# A nanobody against a Vescimonas glycine reductase complex protein

A histidine sat in a loop of the target, a glycine reductase complex protein from Vescimonas, with the starting nanobody's CDR3 loop gathered around it. Beside it ran a helix bearing glutamates, an isoleucine and an arginine.

Target sequence: MYLIVTNNPMAAKEFAGQGEVRLYPEDTYREILVRARDLVYIGHRLCNHPLYGSLRPHETPYRTVVLSDRPQTPDEEECLIMSEAITRIDTFTPPDRAKMPQRILEDYQMIDCSLVRNTFAF

Starting binder: DVQLVESGGGVVQPGGSLRLSCVASGYPISFLNVGWYRQAPGKEREKVAHINIKGNTNYADSAKGRFTISRDESKNTVYLQMNSLRPEDTAAYYCRAYNVENLRFYWGQGTLVTVSS

Predicted structure:
């Protein structure tokens, strides 16, 4: 089972069968990464890369991080991955959801789900 | 696109040894951070061993002194030598590559290790 931290309500519905979903629909993607970082810092294992292999992660307002459901000894590499991810997104101007049409927001929600879906193929 | 294939799993008695292989294709393994992970039924996936692109290694406490991770660049392969195996080492073993340049994780399909008398 997994622990899933997301601001994407579509991901919360799609992945509900995979474990505990913590949905924060009002969070920015940065706030989602900070929540995930804090969980990784106490020993939750990072199951997907927090930036999804994107060099331009700021183009979507949505973020979904998949973690192990129980903590173990914190892992130095994964702690660094989370801190570096937050540093990278801080070099960009964050997206403004209030200026995006609803159809575009829904497209980004669907893309977020598609990028996370392979995490559960194990 | 990086693809990883694990092999070398099997059934061994306690105290035995196995060597797992993780063969990469599509990218040089010397430019990837590679870790071995395991997951027993009903348990969480745990990191067992790690080798970074500089060759530095790190081990979980449960593996220290028994397991050795190594890399053979000519075969594009990372190995996990497992010695002094115990029943609690029984799990599916997966390798994960992390490419720092493109920010992606790549997982193999896993290989089964069973330690039983």
């Amino acid at each position: 089972m997994y622990l899933i931290v997301t601001n994407n309500p579509m991901a919360a519905k799609e992945f509900a069968g995979q474990g505990e979903v913590r949905l924060y629909p009002e969070d920015t993607y940065r706030e989602i990464l900070v929540r995930a970082r804090d969980l990784v810092y106490i020993g939750h294992r990072l199951c997907n890369h927090p930036l999804y292999g994107s060099l331009r992660p700021h183009e979507t307002p949505y973020r979904t991080v998949v973690l192990s459901d129980r903590p173990q000894t914190p892992d130095e590499e994964e702690c660094l991955i989370m801190s570096e991810a937050i540093t990278r997104i801080d070099t960009f101007t964050p997206p403004d959801r209030a200026k995006m049409p609803q159809r575009i927001l829904e497209d980004y929600q669907m893309i977020d789900c598609s990028l996370v879906r392979n995490t559960f193929a194990f | 696109d990086v693809q990883l294939v694990e092999s070398g799993g099997g059934v061994v008695q306690p105290g035995g040894s196995l060597r797992l292989s993780c063969v990469a294709s599509g990218y040089p393994i010397s430019f990837l951070n590679v870790g071995w992970y395991r997951q027993a039924p009903g348990k969480e996936r745990e990191k067992v061993a790690h080798i970074n692109i500089k060759g530095n290694t790190n081990y979980a406490d449960s593996a220290k002194g028994r397991f050795t991770i190594s890399r053979d660049e000519s075969k594009n392969t990372v190995y996990l030598q497992m010695n002094s195996l115990r029943p609690e080492d029984t799990a599916a073993y997966y390798c994960r590559a992390y490419n720092v340049e493109n920010l992606r994780f790549y997982w193999g399909q896993g290989t089964l290790v069973t330690v039983s008398s």

All structures and binding effects here came from computational prediction, and none from laboratory measurement. Residues are numbered sequentially along each chain, not by an antibody scheme. Each candidate was made from, and compared with, the best design so far, called the parent.

## 1. Arg96His, Glu101Tyr, Asn102Thr and Phe105Gln

In CDR3, Arg96 formed salt bridges with target Glu77 and Glu78, and Phe105 lay against target Leu46, Cys47, Asn48, His49 and Ile81. Glu101 and Asn102 only grazed the target. This candidate was predicted to be a far weaker binder than the parent. It had no reliable placement, plausibly because both charge pairing and aromatic packing were lost.

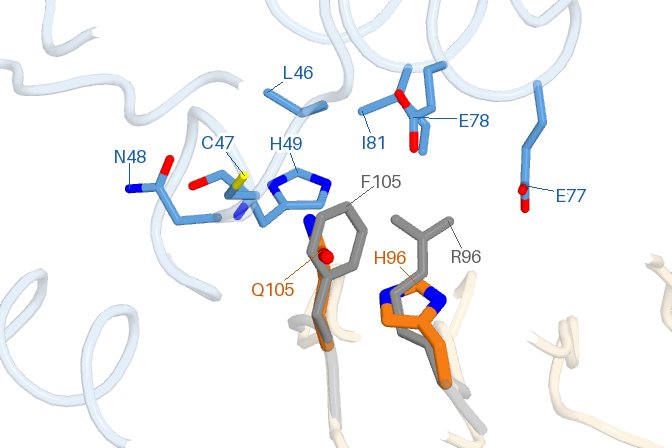
Phe105Gln and Arg96His overlaid on the parent's pose, with old side chains gray, new ones orange, and target residues including His49, Glu77 and Glu78 blue. These views use one predicted model apiece and draw its polar contacts as dashes; the description keeps to bonds found in a majority of the models.

## 2. Asn33Ile, Tyr98Leu and Leu103Phe

Asn33 in CDR1 brushed target Glu77. In CDR3, Tyr98 hydrogen-bonded to target His49 and touched Ile81. Binder Leu103 nestled among target His49, Leu51, Gly53, Leu55 and Arg88, its backbone hydrogen-bonding to His49 and Gly53. With these mutations, the modelled hold loosened greatly. No dependable pose emerged, leaving the responsible mutation unknown.

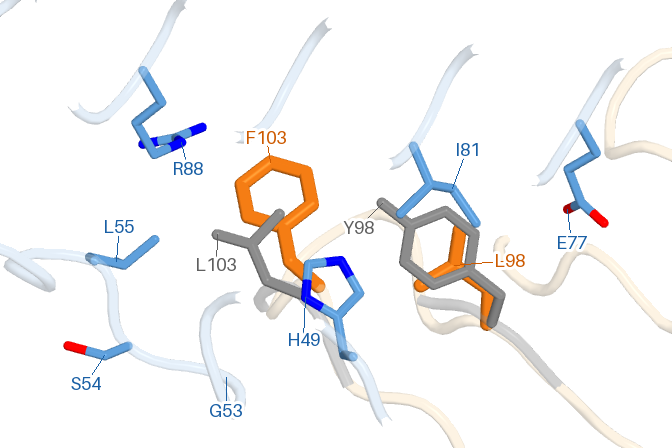
Leu103Phe and Tyr98Leu overlaid on the parent's pose, near target His49, Ile81 and Arg88.

## 3. Asn33Asp, Tyr98Pro, Glu101Phe and Leu103Trp

Binder Tyr98 and Leu103 both met target His49, while Asn33 and Glu101 skimmed target Glu77 and Leu55, respectively. With the replacements in place, predicted binding fell steeply. The complex became uncertain. Proline may have distorted CDR3, and tryptophan may have crowded the leucine's space.

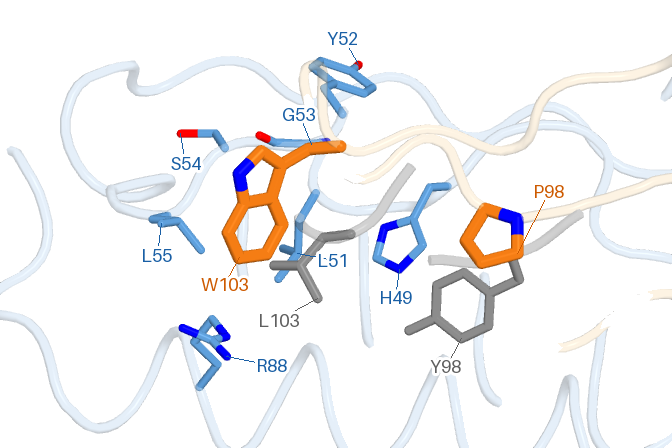
Leu103Trp and Tyr98Pro overlaid on the parent's pose, near target His49, Leu51 and Arg88.

## 4. His50Arg, Arg96Tyr, Tyr98Asn and Leu103Phe

His50 in CDR2 hydrogen-bonded to target Glu77, also a partner of binder Arg96. Tyr98 and Leu103 leaned on target His49. These mutations greatly weakened computed binding. No convincing pose remained, perhaps because contacts with helix and loop were disturbed together.

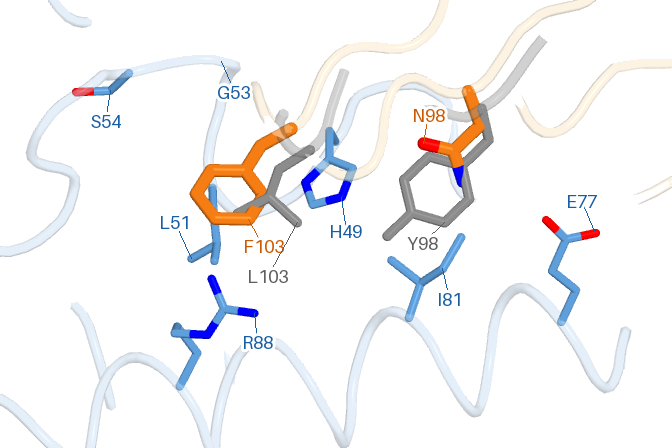
Leu103Phe and Tyr98Asn near target His49, Glu77 and Ile81.

## 5. Tyr98Ile, Asn99Ser and Leu103Tyr

Tyr98 and Leu103, partners of target His49, changed alongside Asn99, a CDR3 residue with no lasting target contact. The variant was a weaker predicted binder than the parent. Its placement was too doubtful for contacts to explain the loss.

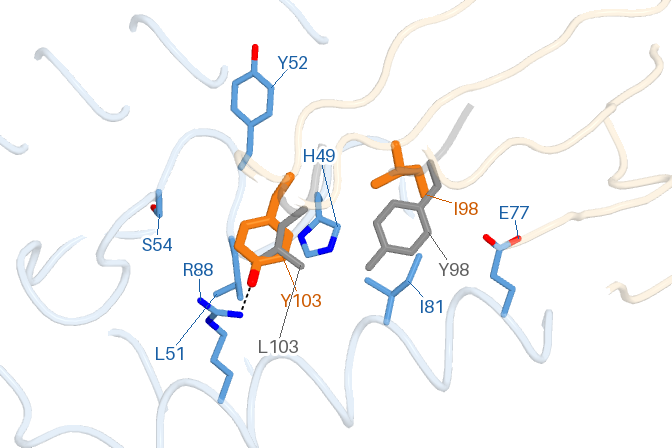
Leu103Tyr and Tyr98Ile near target His49, Ile81 and Arg88.

## 6. Leu103Tyr

Only Leu103 changed, where it had rested between the target's His49 loop and Arg88. With tyrosine there, the predicted hold loosened. No trustworthy pose was found, suggesting that this parent's CDR3 did not readily accommodate the longer, rigid side chain.

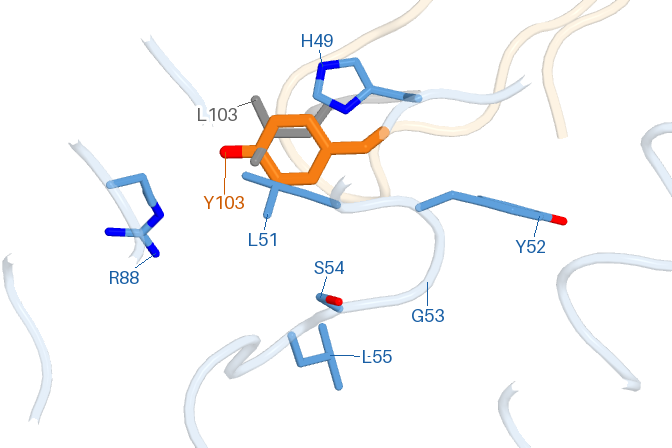
Leu103Tyr near target His49, Leu51, Gly53 and Arg88.

## 7. Arg96Gly, Asn102Gly, Leu103Ala and Phe105Leu

Binder Arg96 paired with the target's glutamates, Asn102 grazed target Gly53 and Ser54, and Leu103 and Phe105 flanked target His49. With smaller residues in place, computed binding fell sharply. The binder found no settled position, probably because packing surface and salt bridges vanished while glycines made CDR3 floppier.

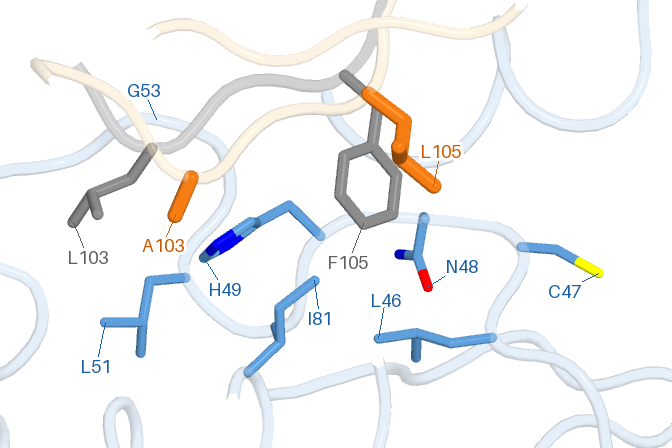
Leu103Ala and Phe105Leu overlaid on the parent's pose, near target Leu46, His49 and Leu51.

## 8. Asn33Ser, Leu103Ile and Phe105Val

Binder Asn33 lay at the edge of target Glu77, while Leu103 and Phe105 covered the target's His49 loop. The mutations greatly weakened predicted binding. New contacts could not be trusted, but valine was probably too short to replace the phenyl ring.

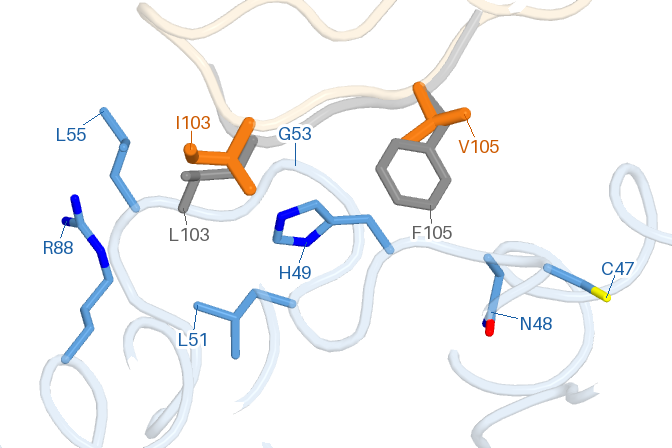
Leu103Ile and Phe105Val overlaid on the parent's pose, near target Cys47, His49 and Leu51.

## 9. Asn52Ser, Tyr98Thr, Leu103Phe and Arg104Gly

Asn52 in CDR2 had no stable target contact. Binder Tyr98 and Leu103 touched target His49, and Arg104 rested on target Gly53. This variant was computed to be a much weaker binder than the parent. Its pose was unresolved, so no single cause could be identified.

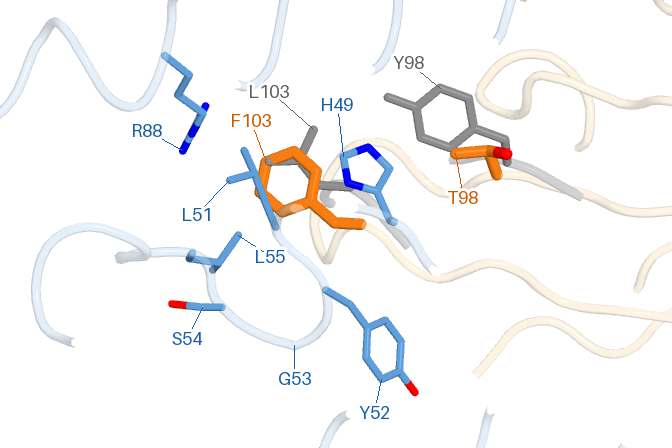
Leu103Phe and Tyr98Thr near target His49, Gly53 and Arg88.

## 10. Tyr98Thr, Leu103Phe and Phe105Leu

All three original binder residues pressed against target His49. With their replacement, the modelled hold loosened severely. No credible placement remained, possibly because so much of the histidine's surroundings changed at once.

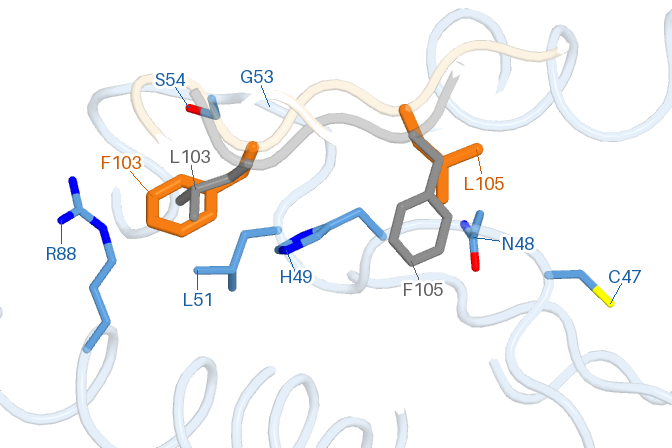
Leu103Phe and Phe105Leu near target Asn48, His49 and Leu51.

## 11. Tyr98Thr, Asn99Ser and Asn102Leu

Binder Tyr98 contacted target His49 and Ile81, Asn99 had no regular partner, and Asn102 skimmed target Gly53 and Ser54. With these mutations in place, predicted binding rose, and the candidate became the parent.

Thr98 only brushed target His49 and Glu77, Ser99 stayed unengaged, and Leu102 grazed target Gly53. These contacts did not explain the gain, although the tyrosine was evidently dispensable in this combination.

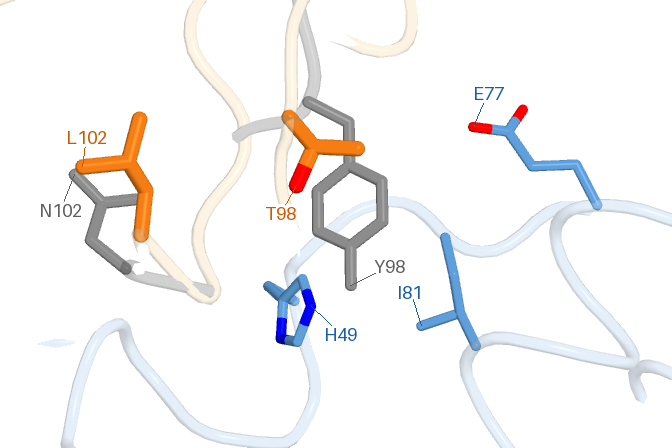
Tyr98Thr and Asn102Leu with target His49, Glu77 and Ile81.

## 12. Arg96Asn

In the new parent, Arg96 formed a salt bridge with target Glu78. Arg96Asn greatly weakened modelled binding. The pose became unreliable, most likely because short, neutral asparagine offered neither the reach nor the charge to meet the glutamate. This agreed with every earlier candidate lacking the arginine.

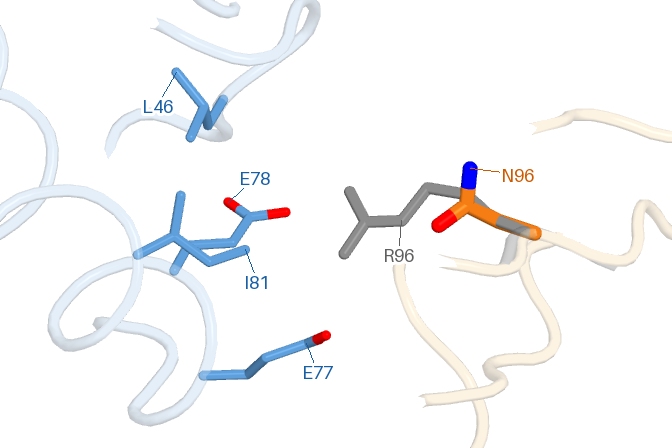
Arg96Asn overlaid on the parent's pose, near target Leu46, Glu77 and Glu78.

## 13. Phe31Arg, His50Asn, Leu103Tyr and Arg104Gln

Phe31 in CDR1 made no consistent contact, and binder His50 lay on target Glu77. Leu103 gripped the target's His49 loop, and Arg104 touched target Gly53. The variant was a stronger predicted binder than the parent, and all four mutations were carried forward.

Tyr103 gave up the backbone hydrogen bonds but sat against target His49 and Leu51 and hydrogen-bonded to Arg88. Binder Asn50 and Gln104 made only glancing contacts, and Arg31 no steady one. The new hydrogen bond may have helped, but Leu103Tyr alone had lost ground in candidate 6, so its value apparently depended on the surrounding sequence.

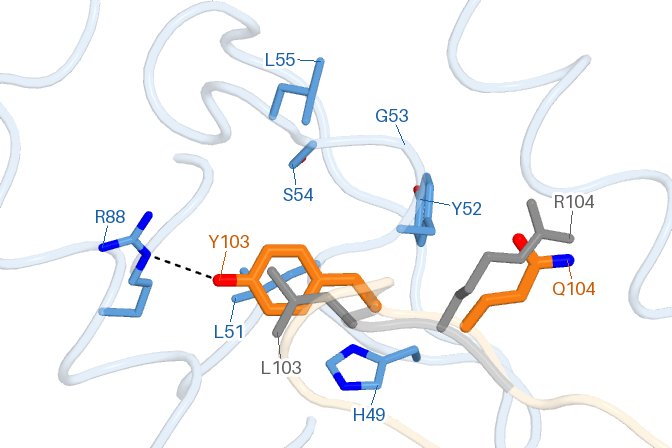
Leu103Tyr and Arg104Gln near target His49, Leu51 and Arg88.

## 14. Thr98Leu, Val100Phe and Tyr103Phe

In CDR3, Thr98 and Val100 lightly touched target Glu77 and Glu84, respectively, while Tyr103 hydrogen-bonded to target Arg88. With these mutations, the predicted hold loosened.

Leu98 and Phe100 both reached target Ile81, and binder Asn33 gained a hydrogen bond to target Glu77. Phe103 still packed but lacked the hydroxyl to bond with target Arg88. That loss may have outweighed the added contacts, though it was not tested alone.

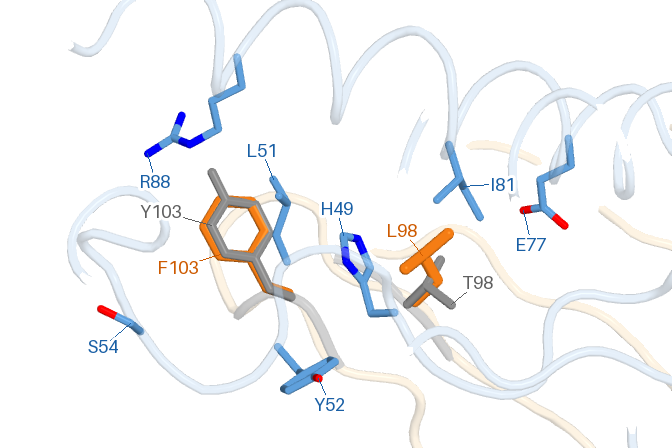
Tyr103Phe and Thr98Leu near target His49, Ile81 and Arg88.

## 15. Asn52Thr, Ile53Thr and Asn56Thr

None of these CDR2 residues engaged the target steadily. With threonines in place, computed binding stayed about level, and the parent was kept. The new residues were equally unengaged, as expected for positions outside the interface.

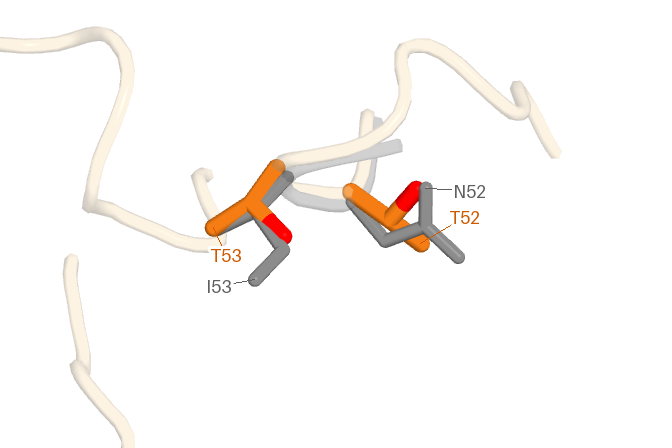
Asn52Thr and Ile53Thr, with no target residue near enough to draw.

## 16. Phe105Leu

Binder Phe105 spanned the target loop from Leu46 to His49 and reached Ile81 on the helix. Phe105Leu greatly weakened predicted binding.

Leucine kept the loop contacts but lost target Ile81, and a new backbone hydrogen bond from binder Arg45 to target Gln72 did not compensate. Hydrophobicity alone seemed insufficient, since bridging loop and helix probably took the breadth of the ring.

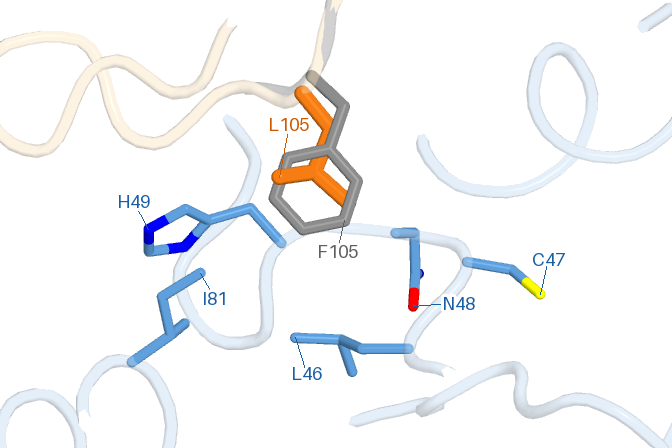
Phe105Leu with target Leu46, Cys47, Asn48, His49 and Ile81.

## 17. Asn33His, Val100Glu, Tyr103Leu and Gln104Asn

Binder Asn33, Val100 and Gln104 brushed target Glu77, Glu84 and His49, respectively, while Tyr103 engaged target His49, Leu51 and Arg88. The variant was modelled as a weaker binder than the parent.

His33 settled on target Glu77, Glu100 approached the like charge of target Glu84, and Asn104 remained peripheral. Leu103 retained only target His49. Either repulsion or the lost tyrosine contacts could have contributed, and this candidate could not separate them.

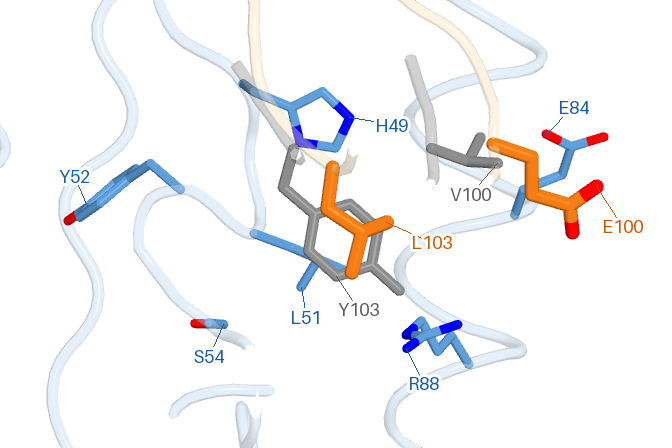
Tyr103Leu and Val100Glu near target His49, Glu84 and Arg88.

## 18. Asn50His

This mutation restored the binder's original histidine where Asn50 just reached target Glu77. The expected hold was essentially unchanged, and the parent stayed. His50 regained packing and a hydrogen bond with that glutamate, which therefore seemed worth little, perhaps because water competed for the same groups.

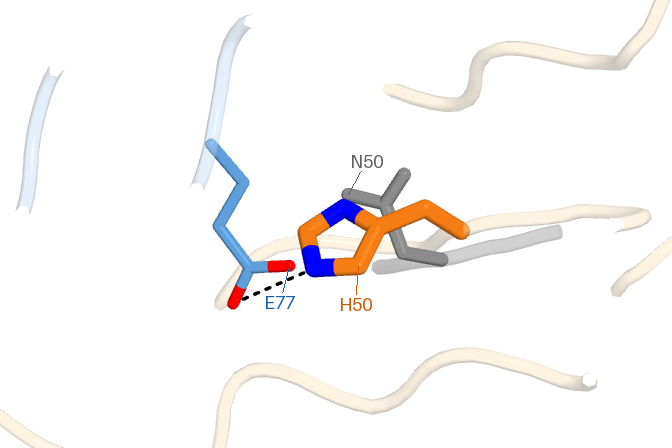
Asn50His beside target Glu77.

## 19. Val100Glu

Binder Val100 had only slight contact with target Glu84. With glutamate in place, predicted binding rose, and the mutation was kept.

Glu100 packed against target His49 and hydrogen-bonded to it, apparently outweighing repulsion from target Glu84. The loss in candidate 17 thus probably arose from the accompanying mutations, in whose presence this bond had not formed.

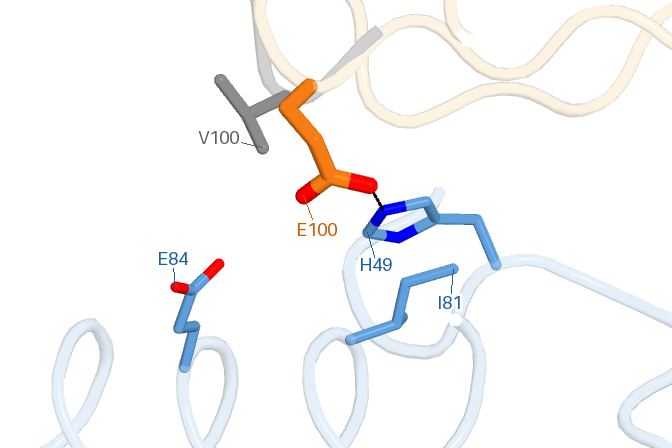
Val100Glu with target His49, Ile81 and Glu84.

## The final design and the target's preferences

Candidate 19 was the best overall, with far better predicted binding than the start and a confidently modelled interface. It carried Phe31Arg, His50Asn, Tyr98Thr, Asn99Ser, Val100Glu, Asn102Leu, Leu103Tyr and Arg104Gln.

Final binder: DVQLVESGGGVVQPGGSLRLSCVASGYPISRLNVGWYRQAPGKEREKVANINIKGNTNYADSAKGRFTISRDESKNTVYLQMNSLRPEDTAAYYCRATSEELYQFYWGQGTLVTVSS

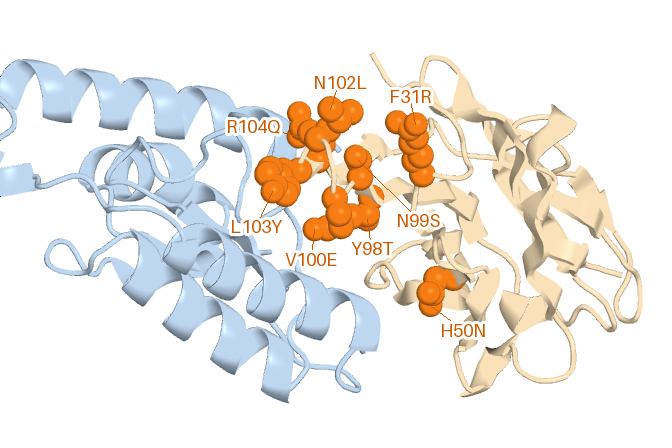
The whole final complex, with the target pale blue, the binder pale orange and side chains that differ from the start as orange spheres.

The predictions favored a CDR3 with two anchors. One was a long, positive arginine at 96, paired with target Glu78 and hydrogen-bonded to the backbone of target Leu46. The other was a broad phenylalanine ring at 105, bridging the target's His49 loop and Ile81. They also favored glutamate at 100 as a hydrogen-bond partner for target His49 and, in the later sequence only, tyrosine at 103 to reach target Arg88.

The binder's framework supplied further contacts whose importance went untested. Glu44 paired with target Arg70, Lys47 with target Asp75 and Glu77, and Arg45, Tyr94 and Trp107 packed around target Phe122.

Binder positions 50, 52, 53 and 56 tolerated the mutations tested apart from CDR3. The predictions argued against replacing Arg96, shrinking Phe105, or trading the hydrogen bond of Tyr103 for extra hydrophobic bulk nearby.